The target is a rhodanese-like domain-containing protein from Actinomycetota.

Target sequence: MIIDVRTPEEFAAGYLDGAVLIDFKNPSFDAEIAKLDTTASYIVYCRSGNRSAQAAERMREVGITDITDLGSLENASAQTGVAIVQG

Starting nanobody, numbered sequentially along the chain: QVQLVETGGGLVQAGGSLRLSCAASGNDFNIFYMGWYRQAPGKQRELVAAILRDGSTNYADSVQGRFTISRDNAKNAVYLQMNSLTPEDTAVYFCNAKGLSRESYSGVYNYWGQGTQVTVSS

This is the structural model for those sequences.
Amino acid sequence: MIIDVRTPEEFAAGYLDGAVLIDFKNPSFDAEIAKLDTTASYIVYCRSGNRSAQAAERMREVGITDITDLGSLENASAQTGVAIVQG
Amino acid sequence: QVQLVETGGGLVQAGGSLRLSCAASGNDFNIFYMGWYRQAPGKQRELVAAILRDGSTNYADSVQGRFTISRDNAKNAVYLQMNSLTPEDTAVYFCNAKGLSRESYSGVYNYWGQGTQVTVSS
């Protein structure tokens, strides 16, 4: 599952095709990640890598162990070959 | 799906070197992450080294400076050069790859090899 942890405004301007938005700065972030399957594999990205690193730490705290933090949207696109699309 | 085949394990004396190889077969997924994990008897599996599509690498502290991971994107292969081996490096080494479906990109798939034994004698 590809998780975009940016703001809705950032997501609207372009996101990785197939990504699910879970805004790291939203007060509901911890509740949303608690619903995730802890046995699944995740990719996390943000604008520059700061929020994705923090999001990954929070996901580990709720028992998710298979997390690949790819930092920025641009790097996540380059590493995966997945296109940046607009909604 | 993706199948991973490890080669290059074996018995080596301390101070020696080994080169592990792993090739991914099956073209249904974009492989963006390849790596090596190891598991010694009675211990949990631990990351040894990982490499991304662009060649960016990550190493466990215990192998930094002694082990070098590399990849061949054309072959979907990953290599681990292990130098200055010690008996503490004795473990089963597992190849790992993570990919995305070419069709949906919504699923991240995690693949493991069967493992190859590395034994370092004193």

All structures and outcomes here come from computation, and none has been measured experimentally.

## Variant 1: position 32

What does F32E do in the binder's CDR1? The starting design has no reliable docking position, so Phe32 has no known partners.

The variant ranks worse and is equally hard to place, leaving no contacts to explain the result. The starting design remains the incumbent, the best so far and the base for the next variant.

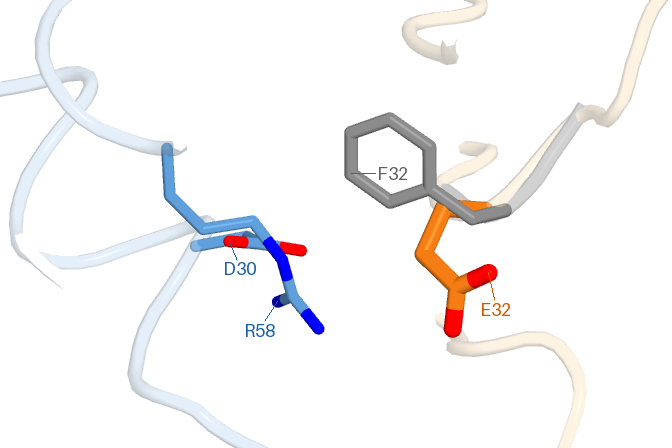
F32E near target Asp30 and Arg58, with the old binder laid onto the new pose, the old side chain gray, the new one orange and target residues blue. The close-ups each come from a single predicted structure, whose polar contacts are dashed; the text follows the consensus of the predictions, so the two can differ.

## Variant 2: position 100

How does L100V fare in CDR3, where Leu100 likewise has no dependable contacts?

It ranks better and becomes the incumbent. The binder now settles into a defined pose, with Val100 against target Thr80 and Val82. The shorter, branched side chain probably fits this small, largely nonpolar patch more easily than leucine.

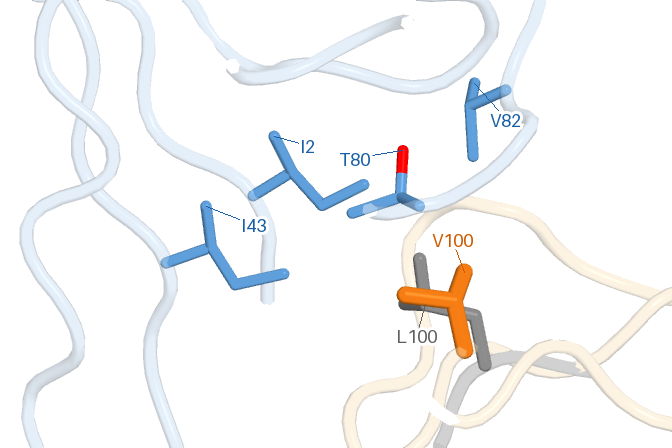
L100V with target Ile2, Ile43, Thr80 and Val82.

## Variant 3: positions 31 and 108

What follows from I31S/V108L? Ile31 in CDR1 makes no lasting contact, while Val108 in CDR3 rests against target Met1, Ser41 and Ile43.

The pair is predicted to be very harmful and is dropped. The model can no longer place the binder with confidence. Leucine may crowd the space that valine fills, but the loss of Ile31 could also matter.

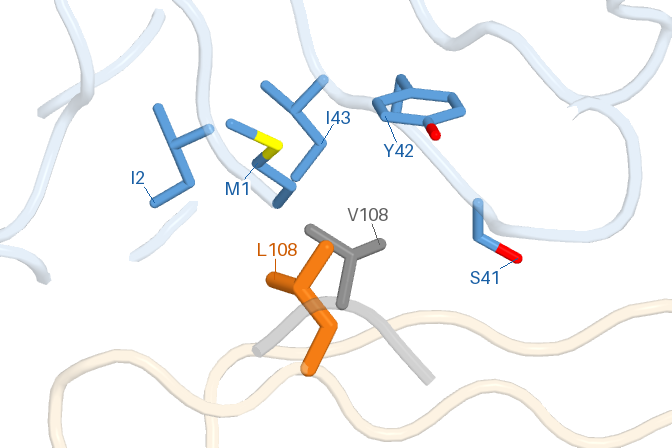
V108L with target Met1, Ile2, Ser41, Tyr42 and Ile43.

## Variant 4: positions 53 and 106

How does the binder respond to R53D/S106Y? Arg53 in CDR2 lies against target Gln79, with hydrogen bonds involving each residue's backbone. Ser106 in CDR3 forms a main-chain hydrogen bond with target Met1.

This variant ranks far worse, and the incumbent stays. No dependable pose survives. Either the charge reversal at 53 or the bulky ring at 106 could be responsible.

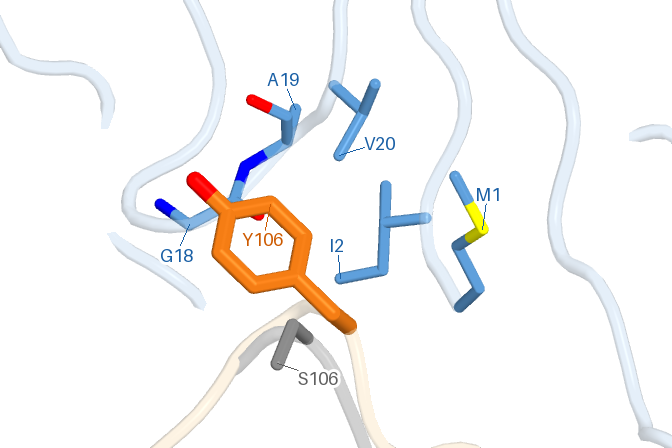
S106Y with target Met1, Ile2, Gly18, Ala19 and Val20, with the variant laid onto the earlier design's pose.

## Variant 5: position 106

What happens with S106A, which removes the hydroxyl from the serine whose backbone bonds to target Met1?

The replacement is predicted to be harmless, but brings no gain and is not kept. Ala106 only grazes target Met1, Ile2 and Gly18, and binder Arg53 loses its bond to the backbone of target Gln79. Neither that bond nor the serine hydroxyl seems essential.

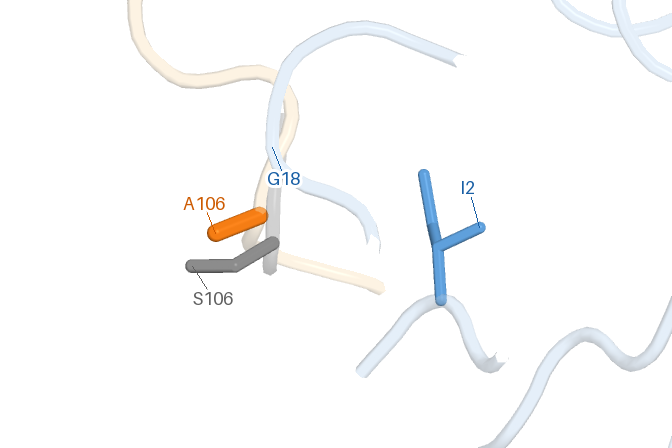
S106A with target Ile2 and Gly18.

## Variant 6: position 108

What is the effect of V108H, which puts a polar ring where valine meets target Met1, Ser41 and Ile43?

It is expected to reduce affinity sharply, so Val108 stays. The binder's placement becomes uncertain. Histidine is probably too large and too polar for a site lined partly by methionine and isoleucine.

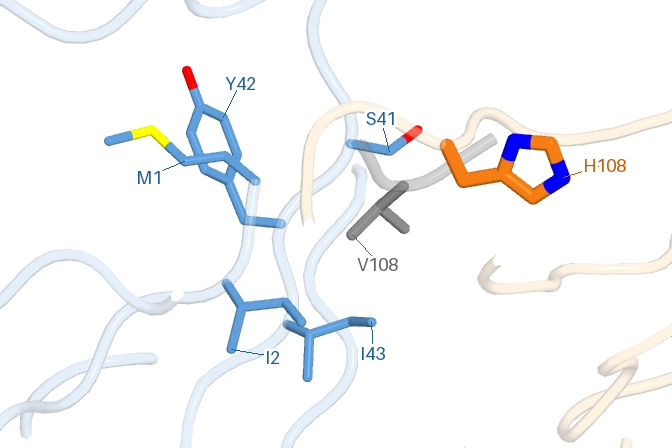
V108H with target Met1, Ile2, Ser41, Tyr42 and Ile43.

## Variant 7: position 100

How does V100Y, an aromatic in place of the valine against target Thr80 and Val82, compare?

It ranks far worse and is discarded. As with the original leucine, no trustworthy pose emerges. Both residues are larger than valine, which suggests that room here is limited.

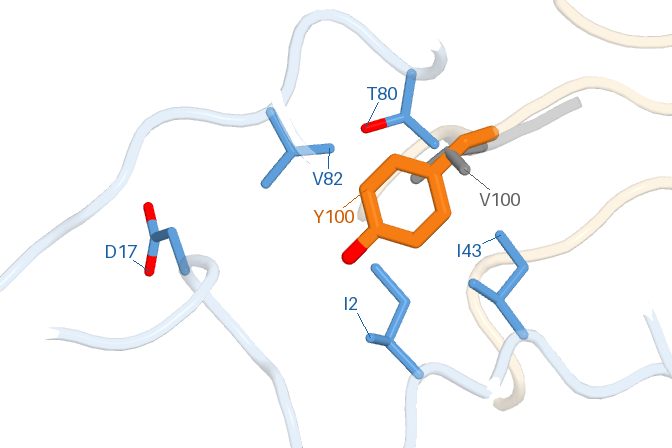
V100Y with target Ile2, Asp17, Ile43, Thr80 and Val82.

## Variant 8: position 105

What does Y105F change? Tyr105 in CDR3 leans on target Asp17 and Val82, and the replacement removes only its hydroxyl.

The variant ranks about level with the incumbent, which stays. Phe105 keeps the contact with Val82 but leaves Asp17, so the hydroxyl appears to contribute little.

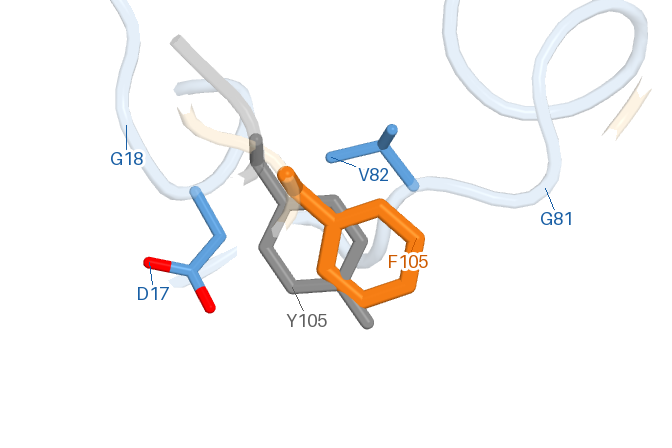
Y105F with target Asp17, Gly18, Gly81 and Val82.

## Variant 9: position 106

What comes of S106G, which strips the side chain from the serine that shares a backbone bond with target Met1?

It is predicted to be helpful and is carried forward. Gly106 only brushes target Met1 and Ile2. Binder Arg53 loses its bond to the backbone of target Gln79, and binder Tyr105 leaves target Val82. These contacts do not explain the gain, though glycine may allow a loop shape that serine and alanine disfavor.

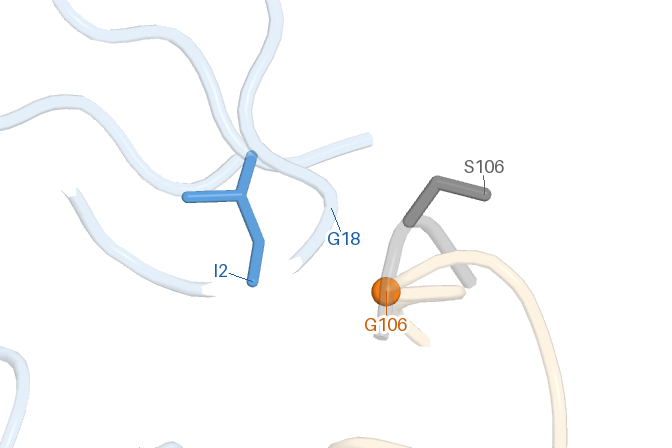
S106G with target Ile2 and Gly18.

## Variant 10: positions 30 and 53

How does N30R/R53K fare? Asn30 in CDR1 touches target Thr80 and hydrogen-bonds to its backbone. Arg53 lies along target Gln79 and bonds to it through the binder's main chain.

The pair is expected to enhance affinity, and both replacements enter the incumbent. Arg30 gives up the hydrogen bond but spans Thr80 and Gly81. Lys53 preserves the Gln79 contacts, as a backbone bond need not depend on the side chain. Arginine's longer reach at 30 may help, but the two effects cannot be separated.

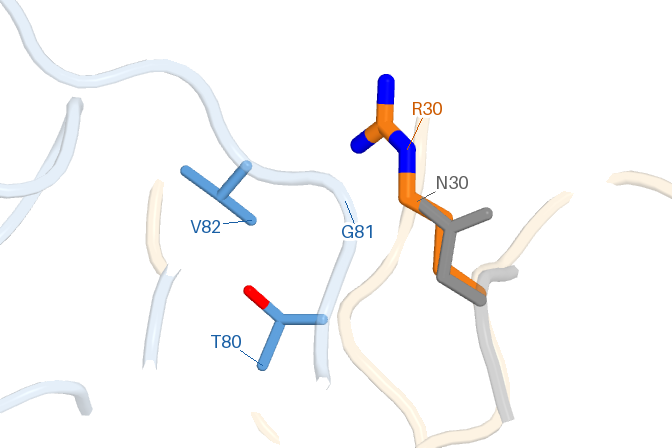
N30R with target Thr80, Gly81 and Val82.

## Variant 11: position 109

What happens when Y109G removes a CDR3 ring from a position that only skims target Ser41?

The variant ranks better and takes over as incumbent. Gly109 has the same faint contact, so the interface offers no direct explanation. Extra backbone freedom may help the neighboring Val108 settle.

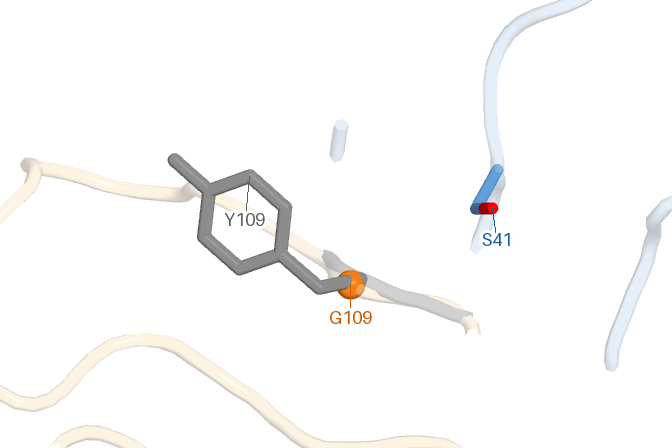
Y109G with target Ser41.

## Variant 12: position 108

What does V108T do? It keeps the branched shape that sits against target Met1, Ser41 and Ile43, but exchanges a methyl for a hydroxyl.

It is predicted to be harmful and is set aside. Thr108 still touches Met1 and Ile43, and it hydrogen-bonds to the backbones of Met1 and Ser41. Elsewhere, binder Arg30 leaves target Thr80 and binder Val100 loses a contact with target Ile2. The new bonds probably fail to repay the cost of burying a polar group.

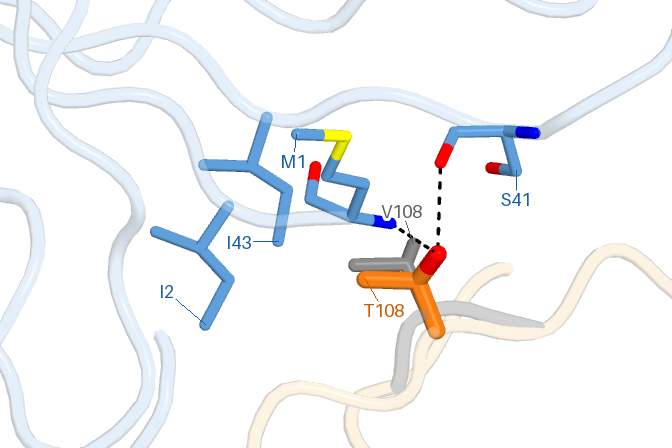
V108T with target Met1, Ile2, Ser41 and Ile43.

## Variant 13: position 56

How does S56I perform in CDR2, where serine makes glancing contact with target Gln79?

It ranks worse, so Ser56 is retained. Ile56 finds no consistent partner on the target. The likely cost is a hydrophobic side chain left in solvent, or a disturbed CDR2 turn.

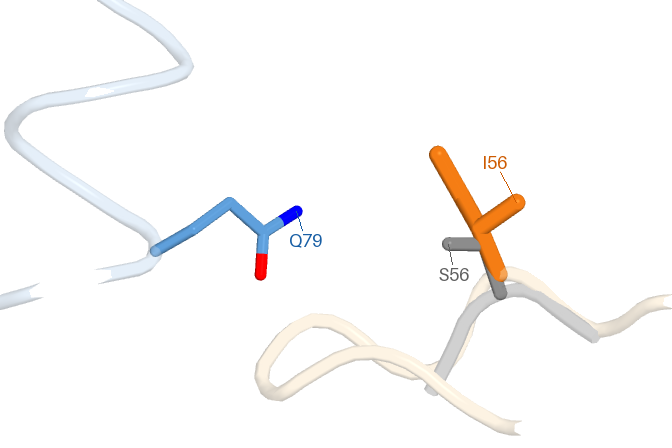
S56I with target Gln79.

## Variant 14: position 105

What is the result of Y105G? In the current incumbent, Tyr105 lies against target Asp17 and Gly18, hydrogen-bonding to Asp17 and to the backbone of Gly18.

The replacement is predicted to be harmless, with no advantage, and is not adopted. Gly105 has no persistent contact with the target. Tyrosine's interactions look substantial but seem to add little overall, perhaps because water serves these polar groups equally well.

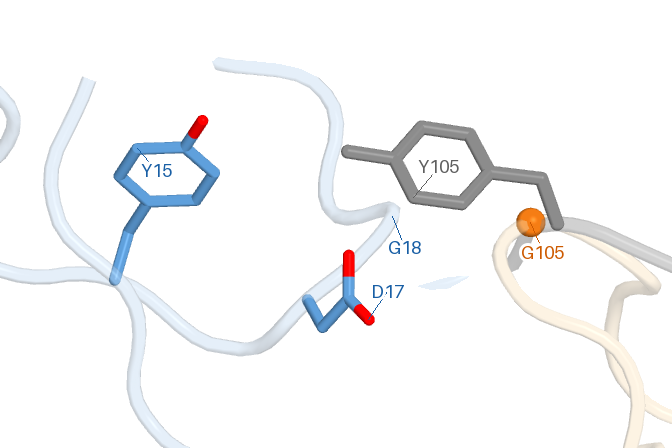
Y105G with target Tyr15, Asp17 and Gly18.

## Variant 15: position 107

What does G107E bring to a CDR3 position with no regular target contact?

It is expected to enhance affinity and joins the incumbent. Glu107 makes only light contact with target Met1, while binder Arg30 moves off target Thr80. Attraction to the target's positively charged amino terminus is conceivable, but no salt bridge appears and the reason remains uncertain.

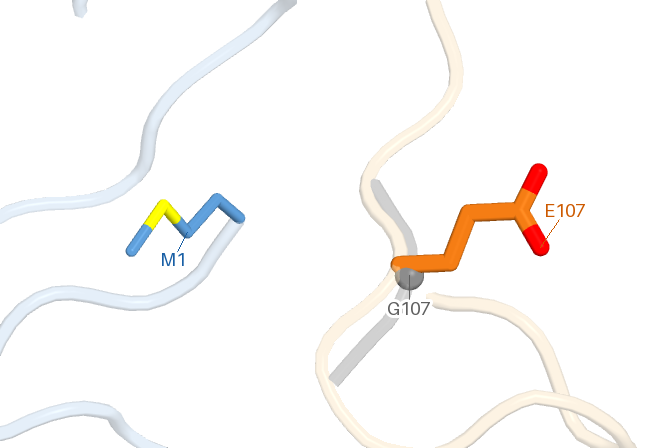
G107E with target Met1.

## Variant 16: position 105

How does Y105T compare, now that Tyr105 merely grazes target Asp17 and Gly18?

This variant ranks better and becomes the incumbent. Thr105 sits against Asp17. Binder Val100 loses contact with target Ile2, and binder Gly106 trades a backbone bond with target Met1 for one with Ile2. Since phenylalanine and glycine changed little in earlier designs, threonine may help through its compact, branched shape, which could steady the loop.

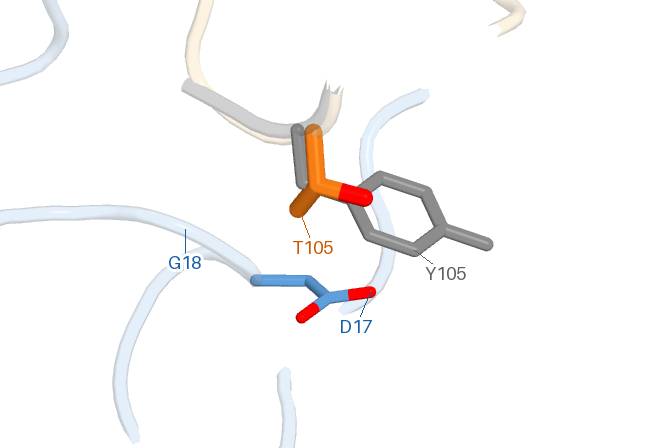
Y105T with target Asp17 and Gly18.

## Variant 17: position 108

What follows when V108A trims the side chain that meets target Met1, Ser41 and Ile43?

The replacement is predicted to be very harmful, and valine stays. Ala108 reaches Ser41 and Ile43 but not Met1. Binder Arg30 gains a bond to the backbone of target Gly81, and binder Thr105 now touches target Gly18. However, binder Phe32 and Lys53 no longer press against target Gln79, and binder Leu52 leaves target Leu70. An underfilled site probably lets the whole binder shift.

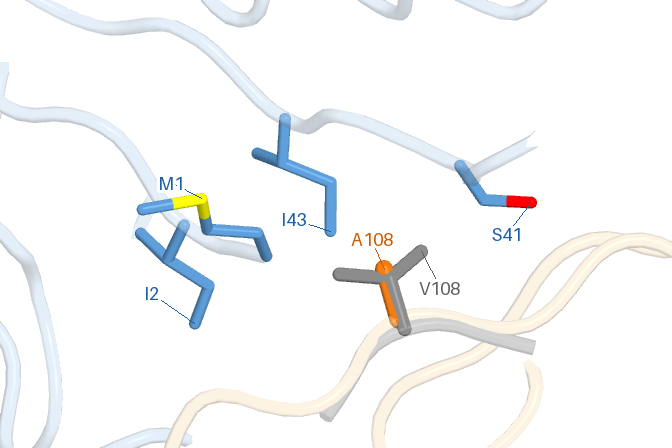
V108A with target Met1, Ile2, Ser41 and Ile43.

## Variant 18: position 106

How does G106D fare, given that the main chain of Gly106 bonds to that of target Ile2?

It ranks far worse and is not kept. Asp106 makes its backbone bond with target Met1 instead and rests on Gly18, while binder Thr105 loses target Asp17. The new carboxylate may be repelled by Asp17, and the loop also loses glycine's flexibility.

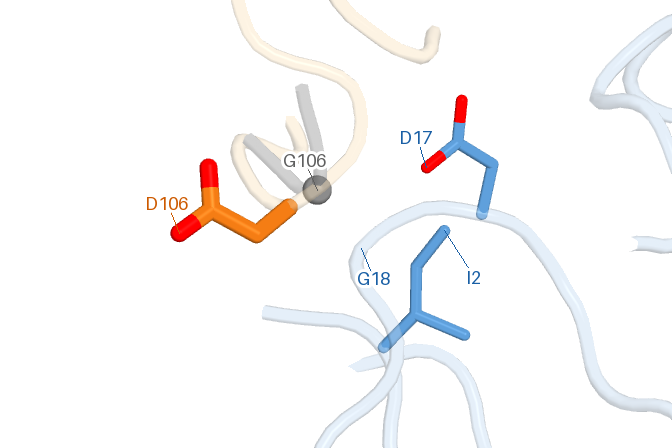
G106D with target Ile2, Asp17 and Gly18.

## Variant 19: position 106

What does G106P do to the same glycine, whose backbone pairs with target Ile2?

A large reduction in affinity is expected, so Gly106 stays. Pro106 touches Ile2 without the hydrogen bond, and binder Thr105 again leaves target Asp17. Proline has no backbone NH and a constrained ring, either of which could disrupt the pairing.

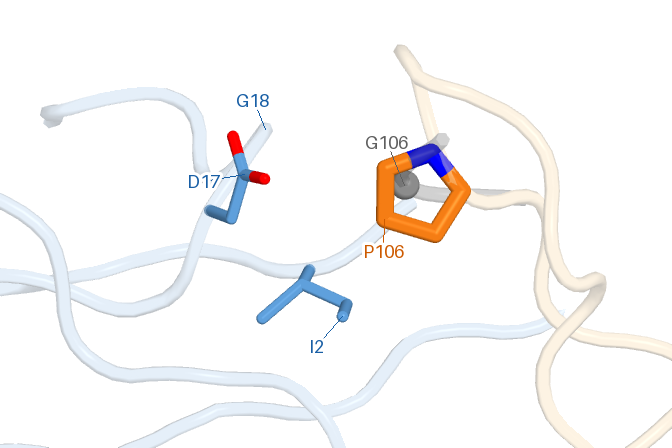
G106P with target Ile2, Asp17 and Gly18.

## What the predictions favor

The best design overall is variant 16, which carries N30R/R53K/L100V/Y105T/S106G/G107E/Y109G. It ranks far better than the start, and its interface is modelled with confidence.

Final sequence: QVQLVETGGGLVQAGGSLRLSCAASGNDFRIFYMGWYRQAPGKQRELVAAILKDGSTNYADSVQGRFTISRDNAKNAVYLQMNSLTPEDTAVYFCNAKGVSRESTGEVGNYWGQGTQVTVSS

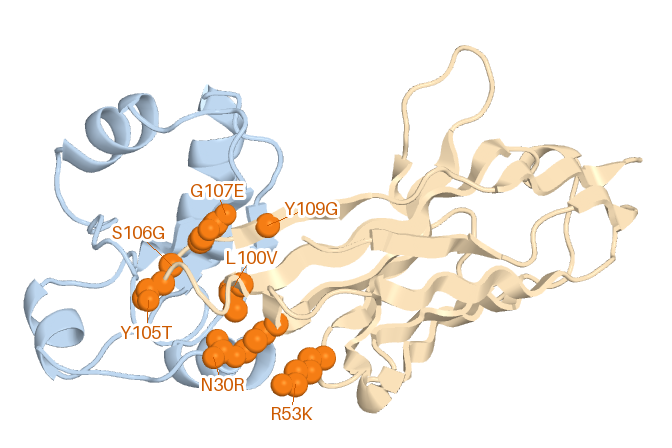
The whole final complex, with the target pale blue, the binder pale orange and side chains that differ from the start shown as orange spheres.

The predictions favor small, branched, nonpolar side chains at two CDR3 positions: Val100 against target Thr80 and Val82, and Val108 against target Met1, Ser41 and Ile43. Between them, they favor a compact threonine at 105 beside target Asp17 and a glycine at 106, whose backbone pairs with target Ile2. Glu107 and Gly109 are also preferred, although they make little contact.

In the rest of the modelled interface, the ring of binder Phe32 covers target Ile43, Thr68, Leu70, Gln79 and Thr80, and binder Leu52 adds nonpolar contact with Leu70 and Gln79. Binder Lys53 and Asp54 hold target Gln79 with hydrogen bonds, and binder Arg30 lies on target Gly81. Target Asp66 forms a salt bridge with binder Lys98, which also bonds to target Thr68, and a hydrogen bond with binder Asn110. Positions 52, 54, 98 and 110 were never varied, so their importance is inferred from the structure alone.

The predictions argue against larger residues at 100, smaller or polar ones at 108, aspartate or proline at 106, and isoleucine at 56. They favor a close fit at the two valines, with a loop free to deliver it, over added bulk or extra hydrogen bonds.